Sequence determinants of a minibinder against an ArsR family regulator

The target is an ArsR family transcriptional regulator from Enterobacter, possibly a single domain of it. Its binding site comprises a loop and neighboring strands, with helices contributing further residues.

Target sequence: MADPSRVKMLCALMDGRAWTATELSAVADVAASTASGHLSRLLDGKLIACLSQGRHRYYCLSGHDVAELVEQLMGLSWSRMVQR

The starting design is an 82-residue minibinder: SNSPNEVTIRVPKKLAEKVREEMPEGVEVTLRKDGDYYIVTIRIPGAKAVVVAHPEDENELFIFVRDEEKGEYTEATYTIKV

Backbone model:
């Protein structure tokens, strides 16, 4: 959860947008295998859900309650950054 | 924060115009120009969740709608193609 790449991926999902693993890899600036591992952990933790459309697989936040939690975490991170 | 029945996404002009043209009357669509792109807000009254996906080529937009706060997502409720 504290991994910077996983946090970037969660933040990208905050906009109500579903993303492919490739798009999340690019947003977090990590290799595809690294993104896959993060997605697996987020799925196991029930923070994200998977959607399928044709041959594409997308990921999104599992619900609005998770979006609210991520927003609060982003606020804490932003506050620490600003205080310096 | 965004309402769970609403999503905002930045898409190319052709795709944005297609969204406005093809979405049914019960779906609220607002467009705001942002250079060569448009900021599109899609709000579906009564929906418990709205999630929007599109492929990297920006020629398609898939909209997933649920009447429950959580649950399985199946194939897109609306598909917009340029």
């Amino acid at each position: 959860m504290a991994d910077p790449s996983r946090v970037k991926m969660l933040c990208a999902l905050m906009d109500g947008r579903a993303w492919t693993a490739t798009e999340l890899s690019a947003v977090a600036d990590v290799a595809a295998s690294t993104a896959s591992g993060h997605l697996s952990r987020l799925l196991d933790g029930k923070l994200i859900a998977c959607l399928s459309q044709g041959r594409h697989r997308y990921y999104c936040l599992s619900g609005h309650d998770v979006a609210e939690l991520v927003e609060q975490l982003m606020g804490l991170s932003w506050s620490r950054m600003v205080q310096r | 924060s965004n309402s769970p029945n609403e999503v905002t996404i930045r898409v190319p002009k052709k795709l944005a115009e297609k969204v406005r043209e093809e979405m049914p009357e019960g779906v609220e669509v607002t467009l705001r120009k942002d250079g060569d792109y448009y900021i599109v807000t899609i709000r579906i009254p009564g929906a418990k969740a709205v999630v929007v996906a599109h492929p990297e080529d920006e020629n398609e937009l898939f909209i997933f709608v649920r009447d429950e706060e959580k649950g399985e997502y199946t194939e897109a409720t609306y598909t917009i193609k340029v």

All structures and binding outcomes described here are predicted by computation, and none is measured.

At the start, the binder's fourth strand lies along the target loop, where V52 forms backbone hydrogen bonds with target G16 and A18. From the first strand, V7 and I9 meet target G16 and R17, while A53, F62 and F64 together cover target L51, Q53 and Y58. Each candidate mutates the parent, meaning the best binder so far, and is compared with it.

The first candidate carries V51H and P55G, and its predicted engagement of the target improves. Valine at position 51 rests against target A18 and C60, whereas histidine lies against L51 and C60 and hydrogen bonds to the target backbone at G16. Position 55 remains marginal, but neighboring H54 gains a backbone hydrogen bond to target Y58. Either the polar ring of histidine or the flexibility of glycine could be responsible, and both mutations are carried forward.

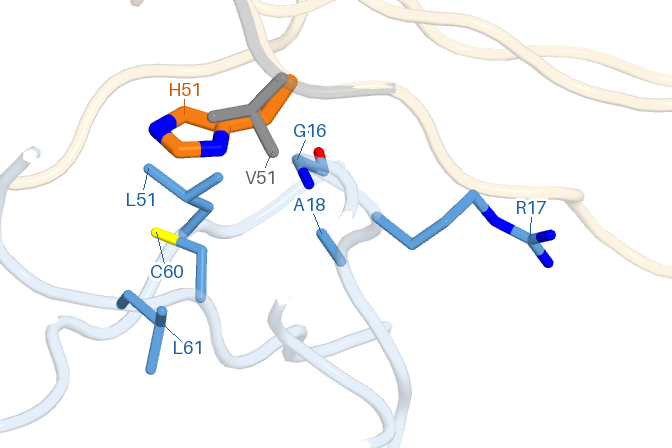
V51H is shown near target G16, A18, L51 and C60, with the old side chain gray, the new one orange and target residues blue. These views use one predicted model apiece and draw its polar contacts as dashes; a bond that most other predictions lack is treated as absent in the text.

With A53R, predicted affinity decreases. Arginine keeps alanine's contacts with target A18 and Y58, adding a salt bridge to E23 and a hydrogen bond to the A18 backbone. However, the backbone bonds from binder V52 to target G16 and from binder H54 to target Y58 disappear. The long side chain seems to gain its interactions at the expense of the strand's alignment, and the parent is kept.

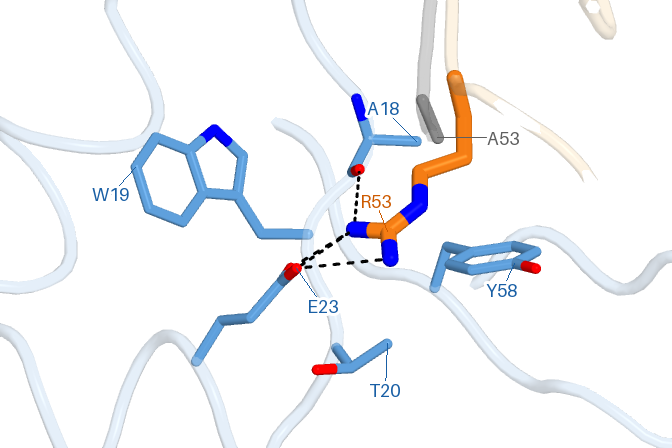
A53R is shown with target A18, E23 and Y58.

Here F62L and E75H together raise predicted binding. Leucine meets target Q53 and Y58 just as phenylalanine does, so those contacts need no aromatic ring. At position 75, glutamate grazes target S52, Q53 and G54, while histidine has no lasting contact. The contacts do not explain the gain or assign it to either mutation, and both enter the parent.

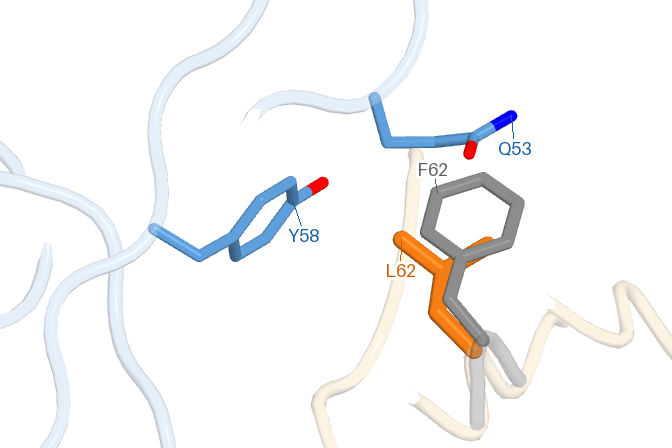
F62L is shown beside target Q53 and Y58.

What is modeled next is F64W with E72K, and it appears to impair binding severely. Binder F64 spans target L51, Q53 and Y58; tryptophan gives up Q53 and hydrogen bonds to the backbone of S52. Binder V52 also loses its bond to target G16. Since position 72 makes no steady contact before or after, the bulky indole is the likelier cause, although the charge reversal cannot be excluded.

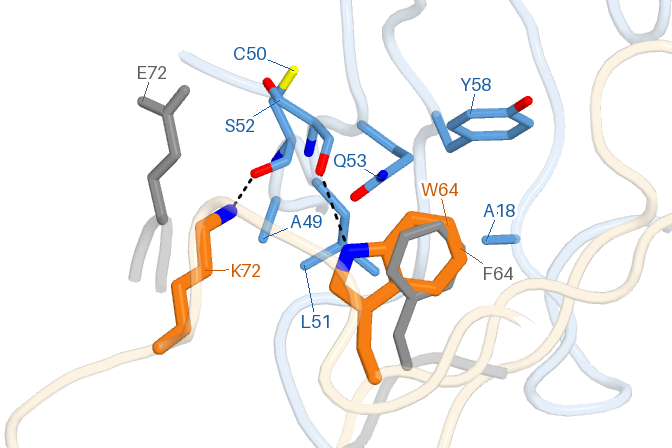
F64W and E72K are shown with target A49, L51, S52, Q53 and Y58.

E72F, when placed in the parent, seems inconsequential for predicted binding. Phenylalanine reaches target A49, where glutamate has no stable partner. An extra hydrophobic contact at the rim apparently adds little, and the mutation is not retained.

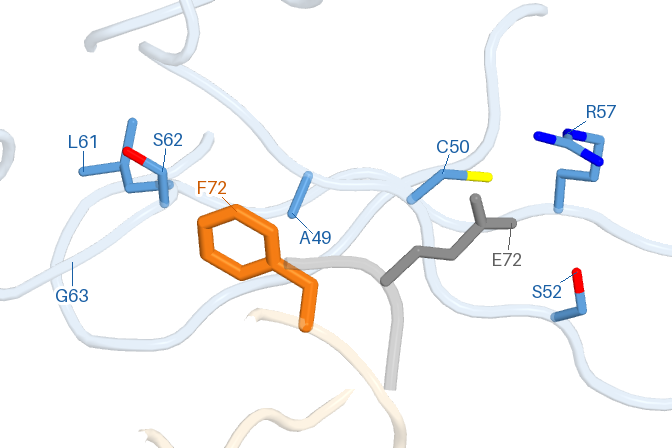
E72F is shown near target A49, C50 and S52.

As for A53F with E69P, the binder is predicted to bind far worse. It can no longer be placed reliably on the target, so new contacts cannot be described. In the parent, E69 has no steady contact, whereas A53 sits against target A18 and Y58, suggesting that a phenyl ring overfills the space occupied by alanine's methyl group.

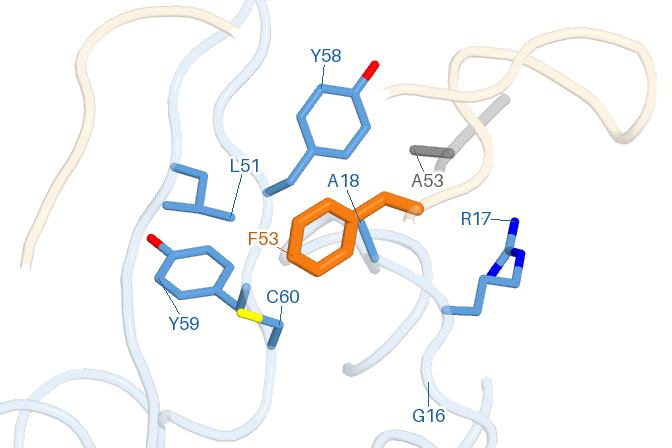
A53F is shown with target R17, A18, L51 and Y58.

The computed effect of L62N with E72Q is reduced engagement. Asparagine still touches target Q53, but exchanges leucine's nonpolar contact with Y58 for a hydrogen bond. Binder E56 gains a hydrogen bond to target H56, and position 72 remains unengaged. A plausible reading is that these bonds repay neither the lost hydrophobic contact nor the cost of stripping water from an amide.

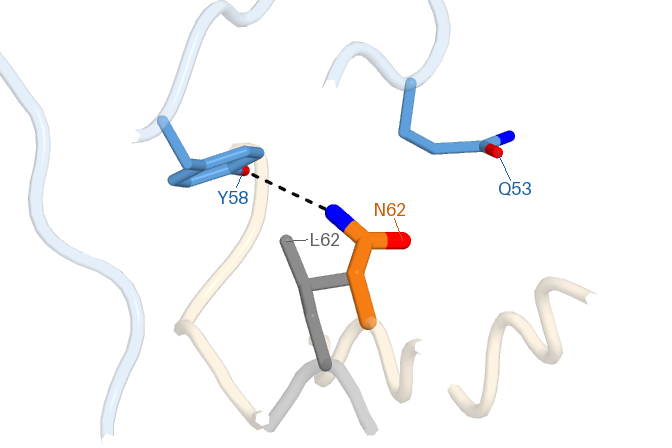
L62N is shown beside target Q53 and Y58.

With A53V alone, affinity is expected to fall sharply. Alanine's fit against target A18 and Y58 gives way to a complex with no dependable arrangement. This candidate isolates position 53 and shows that even a modest enlargement can be costly. Valine branches next to the backbone, so it may be less able than the flexible arginine to steer its bulk away.

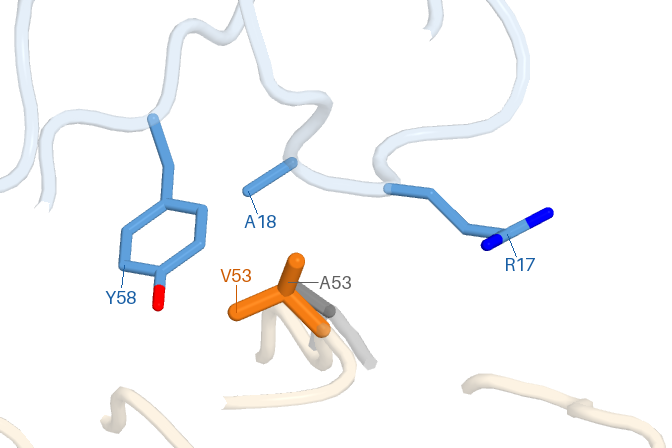
A53V is shown with target R17, A18 and Y58.

Here E69T and E72Q keep predicted binding steady, and the parent stands. Neither loop position holds a contact with the target before or after. The tolerance of E72Q in this pair also points to L62N as the source of the earlier decline.

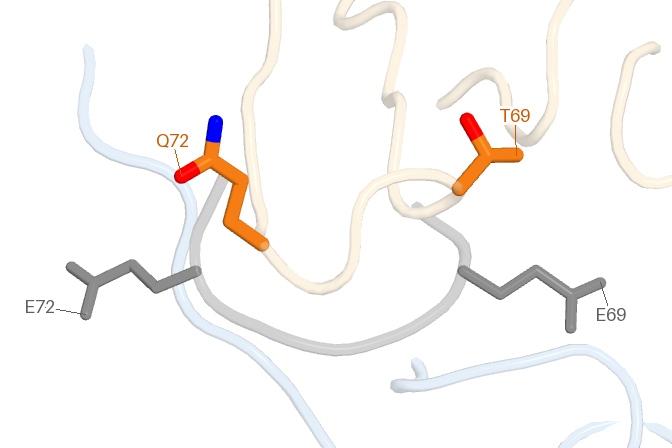
E69T and E72Q are shown with the old binder laid onto the new pose and no target residue near enough to draw.

Modeling F64W with Y73E indicates impaired binding. Tryptophan again bonds to the backbone of target S52, this time retaining L51, Q53 and Y58, while position 73 loses its light touch on target L51. The binder shifts, and its T79 gains a hydrogen bond to target Q53. Both candidates with F64W thus fare worse, which suggests that the indole fits poorly, though neither tests it alone.

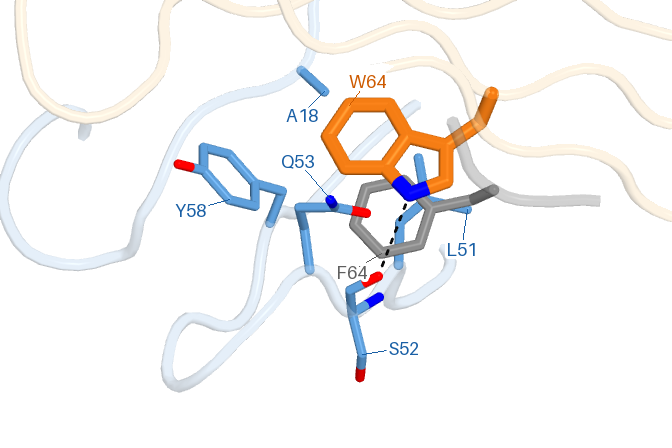
F64W is shown with target L51, S52, Q53 and Y58.

It seems that I9M and A53W, placed together in the parent, are highly unfavorable to predicted binding. The parent's I9 meets target R17 and its A53 meets target A18 and Y58, but the candidate yields no trustworthy bound structure. Crowding by tryptophan would agree with the other replacements at position 53; the share of I9M is unknown.

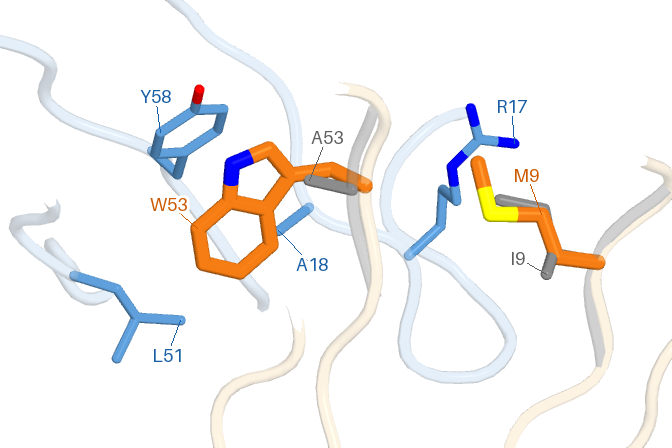
A53W and I9M, laid onto the parent's pose, are shown with target R17, A18, L51 and Y58.

As for V52Q with H54N, the binder ends up with weaker predicted binding. Asparagine hydrogen bonds to target E23, which histidine only brushes. Glutamine, however, keeps the backbone pairing with target A18 but not G16, and binder V7 and I9 lose their contacts with target G16 and R17. Again a new side-chain bond appears not to compensate for a looser hold on the loop.

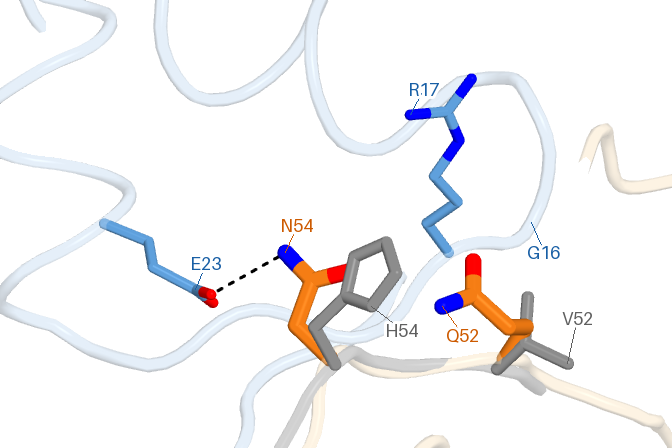
V52Q and H54N are shown with target G16, R17 and E23.

After I9F and E69R, predicted engagement is comparable to that of the parent, which is kept. Phenylalanine loses isoleucine's contact with target R17, and position 69 stays free despite its reversed charge. The contact made by binder I9 therefore looks dispensable.

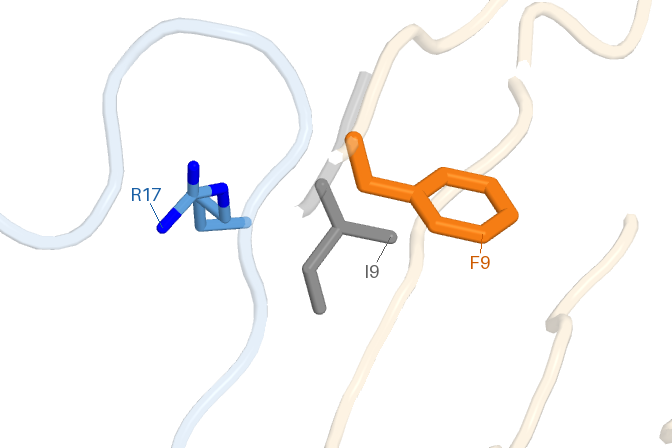
I9F is shown beside target R17.

With F64M, affinity is expected to stay about the same, and the mutation is not adopted. Methionine covers target L51, Q53 and Y58 as phenylalanine does. Binder V52, E56 and T74 gain contacts with target R17, H56 and Q53, respectively, while binder H51 loses its bond to target G16 and binder L62 leaves target Q53. A flexible nonpolar chain of similar reach can apparently stand in for the ring.

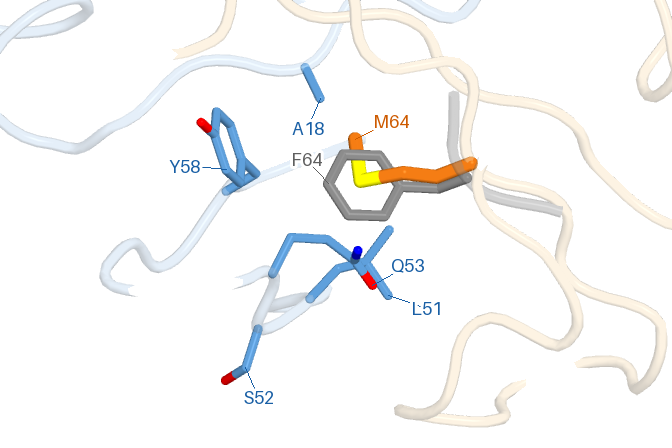
F64M is shown with target L51, Q53 and Y58.

Here H51R and F64S lower predicted binding greatly, leaving the binder's placement uncertain. In the parent, H51 lies against target G16, L51 and C60, and F64 against target L51, Q53 and Y58. Serine removes most of a hydrophobic side chain, and arginine brings a charge to the same patch, so either or both could account for the loss.

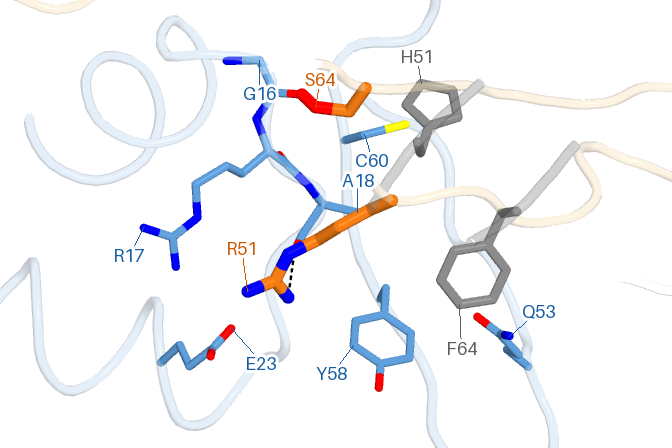
H51R and F64S are shown with target G16, A18, Q53, Y58 and C60.

What is modeled in this case is F64L with E69Q, and it appears to weaken binding. Leucine retains target L51 but not Q53 or Y58. Glutamine skims target S62, G63 and H64, and binder E56 gains a bond to target H56. Given the tolerance of methionine, leucine's shorter reach is a reasonable explanation: hydrophobicity alone may not suffice at position 64.

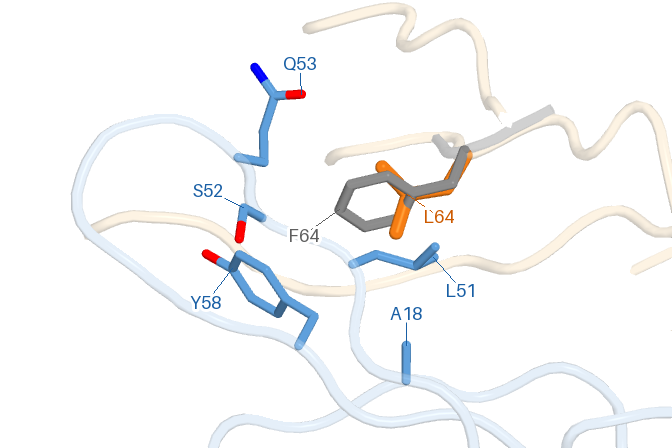
F64L is shown with target L51, Q53 and Y58.

In the parent, V7Y with R66E seems strongly unfavorable to predicted binding. Tyrosine extends valine's contact with target G16 to R17, while glutamate loses arginine's contact with target L51. Binder F64 gains target S52, but binder I9 loses target R17 and binder V52 loses its backbone bond to target G16. The large ring may wedge the loop away from the binder, though this pair cannot separate the two mutations.

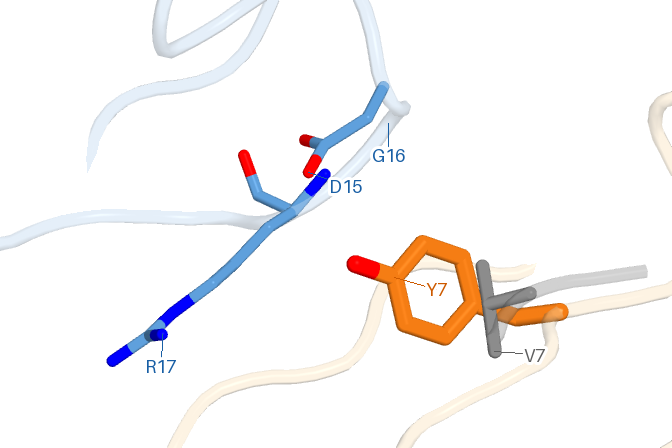
V7Y is shown with target D15, G16 and R17.

As for V7A, the binder is predicted to bind better, and this candidate becomes the parent. Alanine still meets target G16, and adjacent binder T8 now pairs its backbone with that of target D15. Binder N2 gains a backbone hydrogen bond to target H64 and binder V52 touches target R17, although binder H51 loses its bond to target G16. The smaller side chain probably lets the first strand approach the loop more closely.

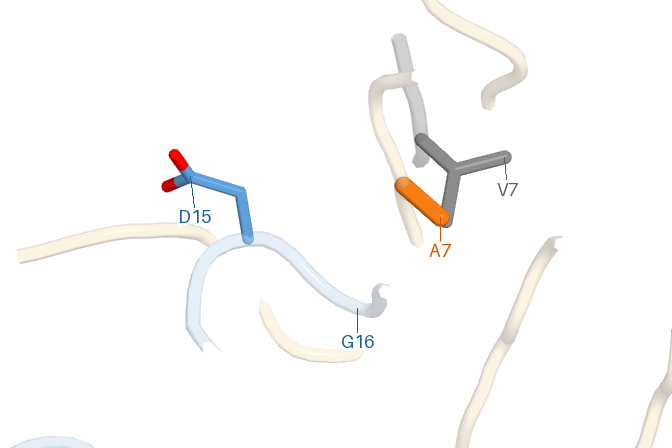
V7A is shown beside target D15 and G16.

With N2S and R66E, computed engagement is comparable to that of the parent, and neither is retained. Serine gives up asparagine's contact with target D15 and its bond to H64, only grazing target H64 and E71. Position 66 loses a faint contact with target S62, and binder H51 regains contact with target G16. The tolerance of R66E implicates V7Y in the earlier loss, with the caveat that the parent differs.

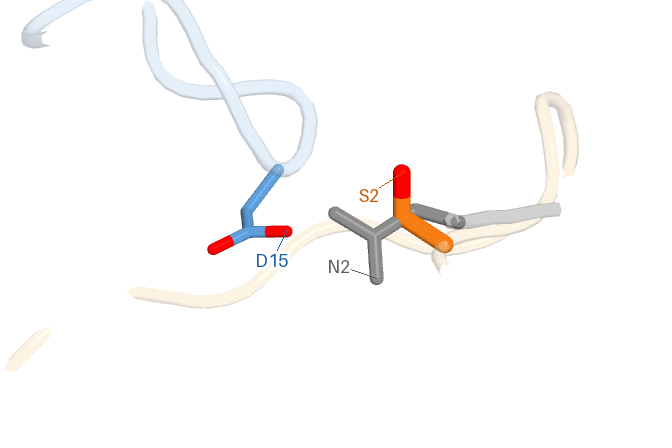
N2S is shown beside target D15.

The best design overall is the V7A candidate, which also carries V51H, P55G, F62L and E75H. It is predicted to bind far better than the starting design, and its interface is modeled with confidence.

Final sequence: SNSPNEATIRVPKKLAEKVREEMPEGVEVTLRKDGDYYIVTIRIPGAKAVHVAHGEDENELLIFVRDEEKGEYTHATYTIKV

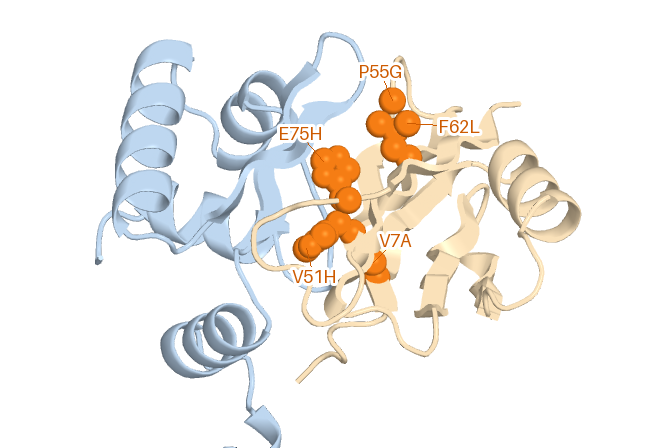
The final complex is shown with the target pale blue, the binder pale orange and side chains that differ from the start as orange spheres.

The predictions favor a binder whose backbone lies close to the target: T8 pairs with target D15, V52 with target G16 and A18, and H54 bonds to target Y58. Small side chains appear to permit this approach. Alanine is the preferred residue among those tried at binder position 7, and at position 53 every candidate with a larger residue fares worse.

Over target L51, Q53, Y58 and C60, the predictions favor largely nonpolar coverage of suitable size. Binder position 64 suits phenylalanine or methionine, while candidates with tryptophan, leucine or serine lose ground. Leucine at position 62 and histidine at position 51 complete this surface, although each arrives with a companion mutation. Binder loop positions 69 and 72 accept several substitutions without benefit. The changes to avoid are added bulk beside the target loop, polar replacements at binder positions 62 and 64, and new hydrogen bonds or salt bridges gained at the cost of backbone pairing.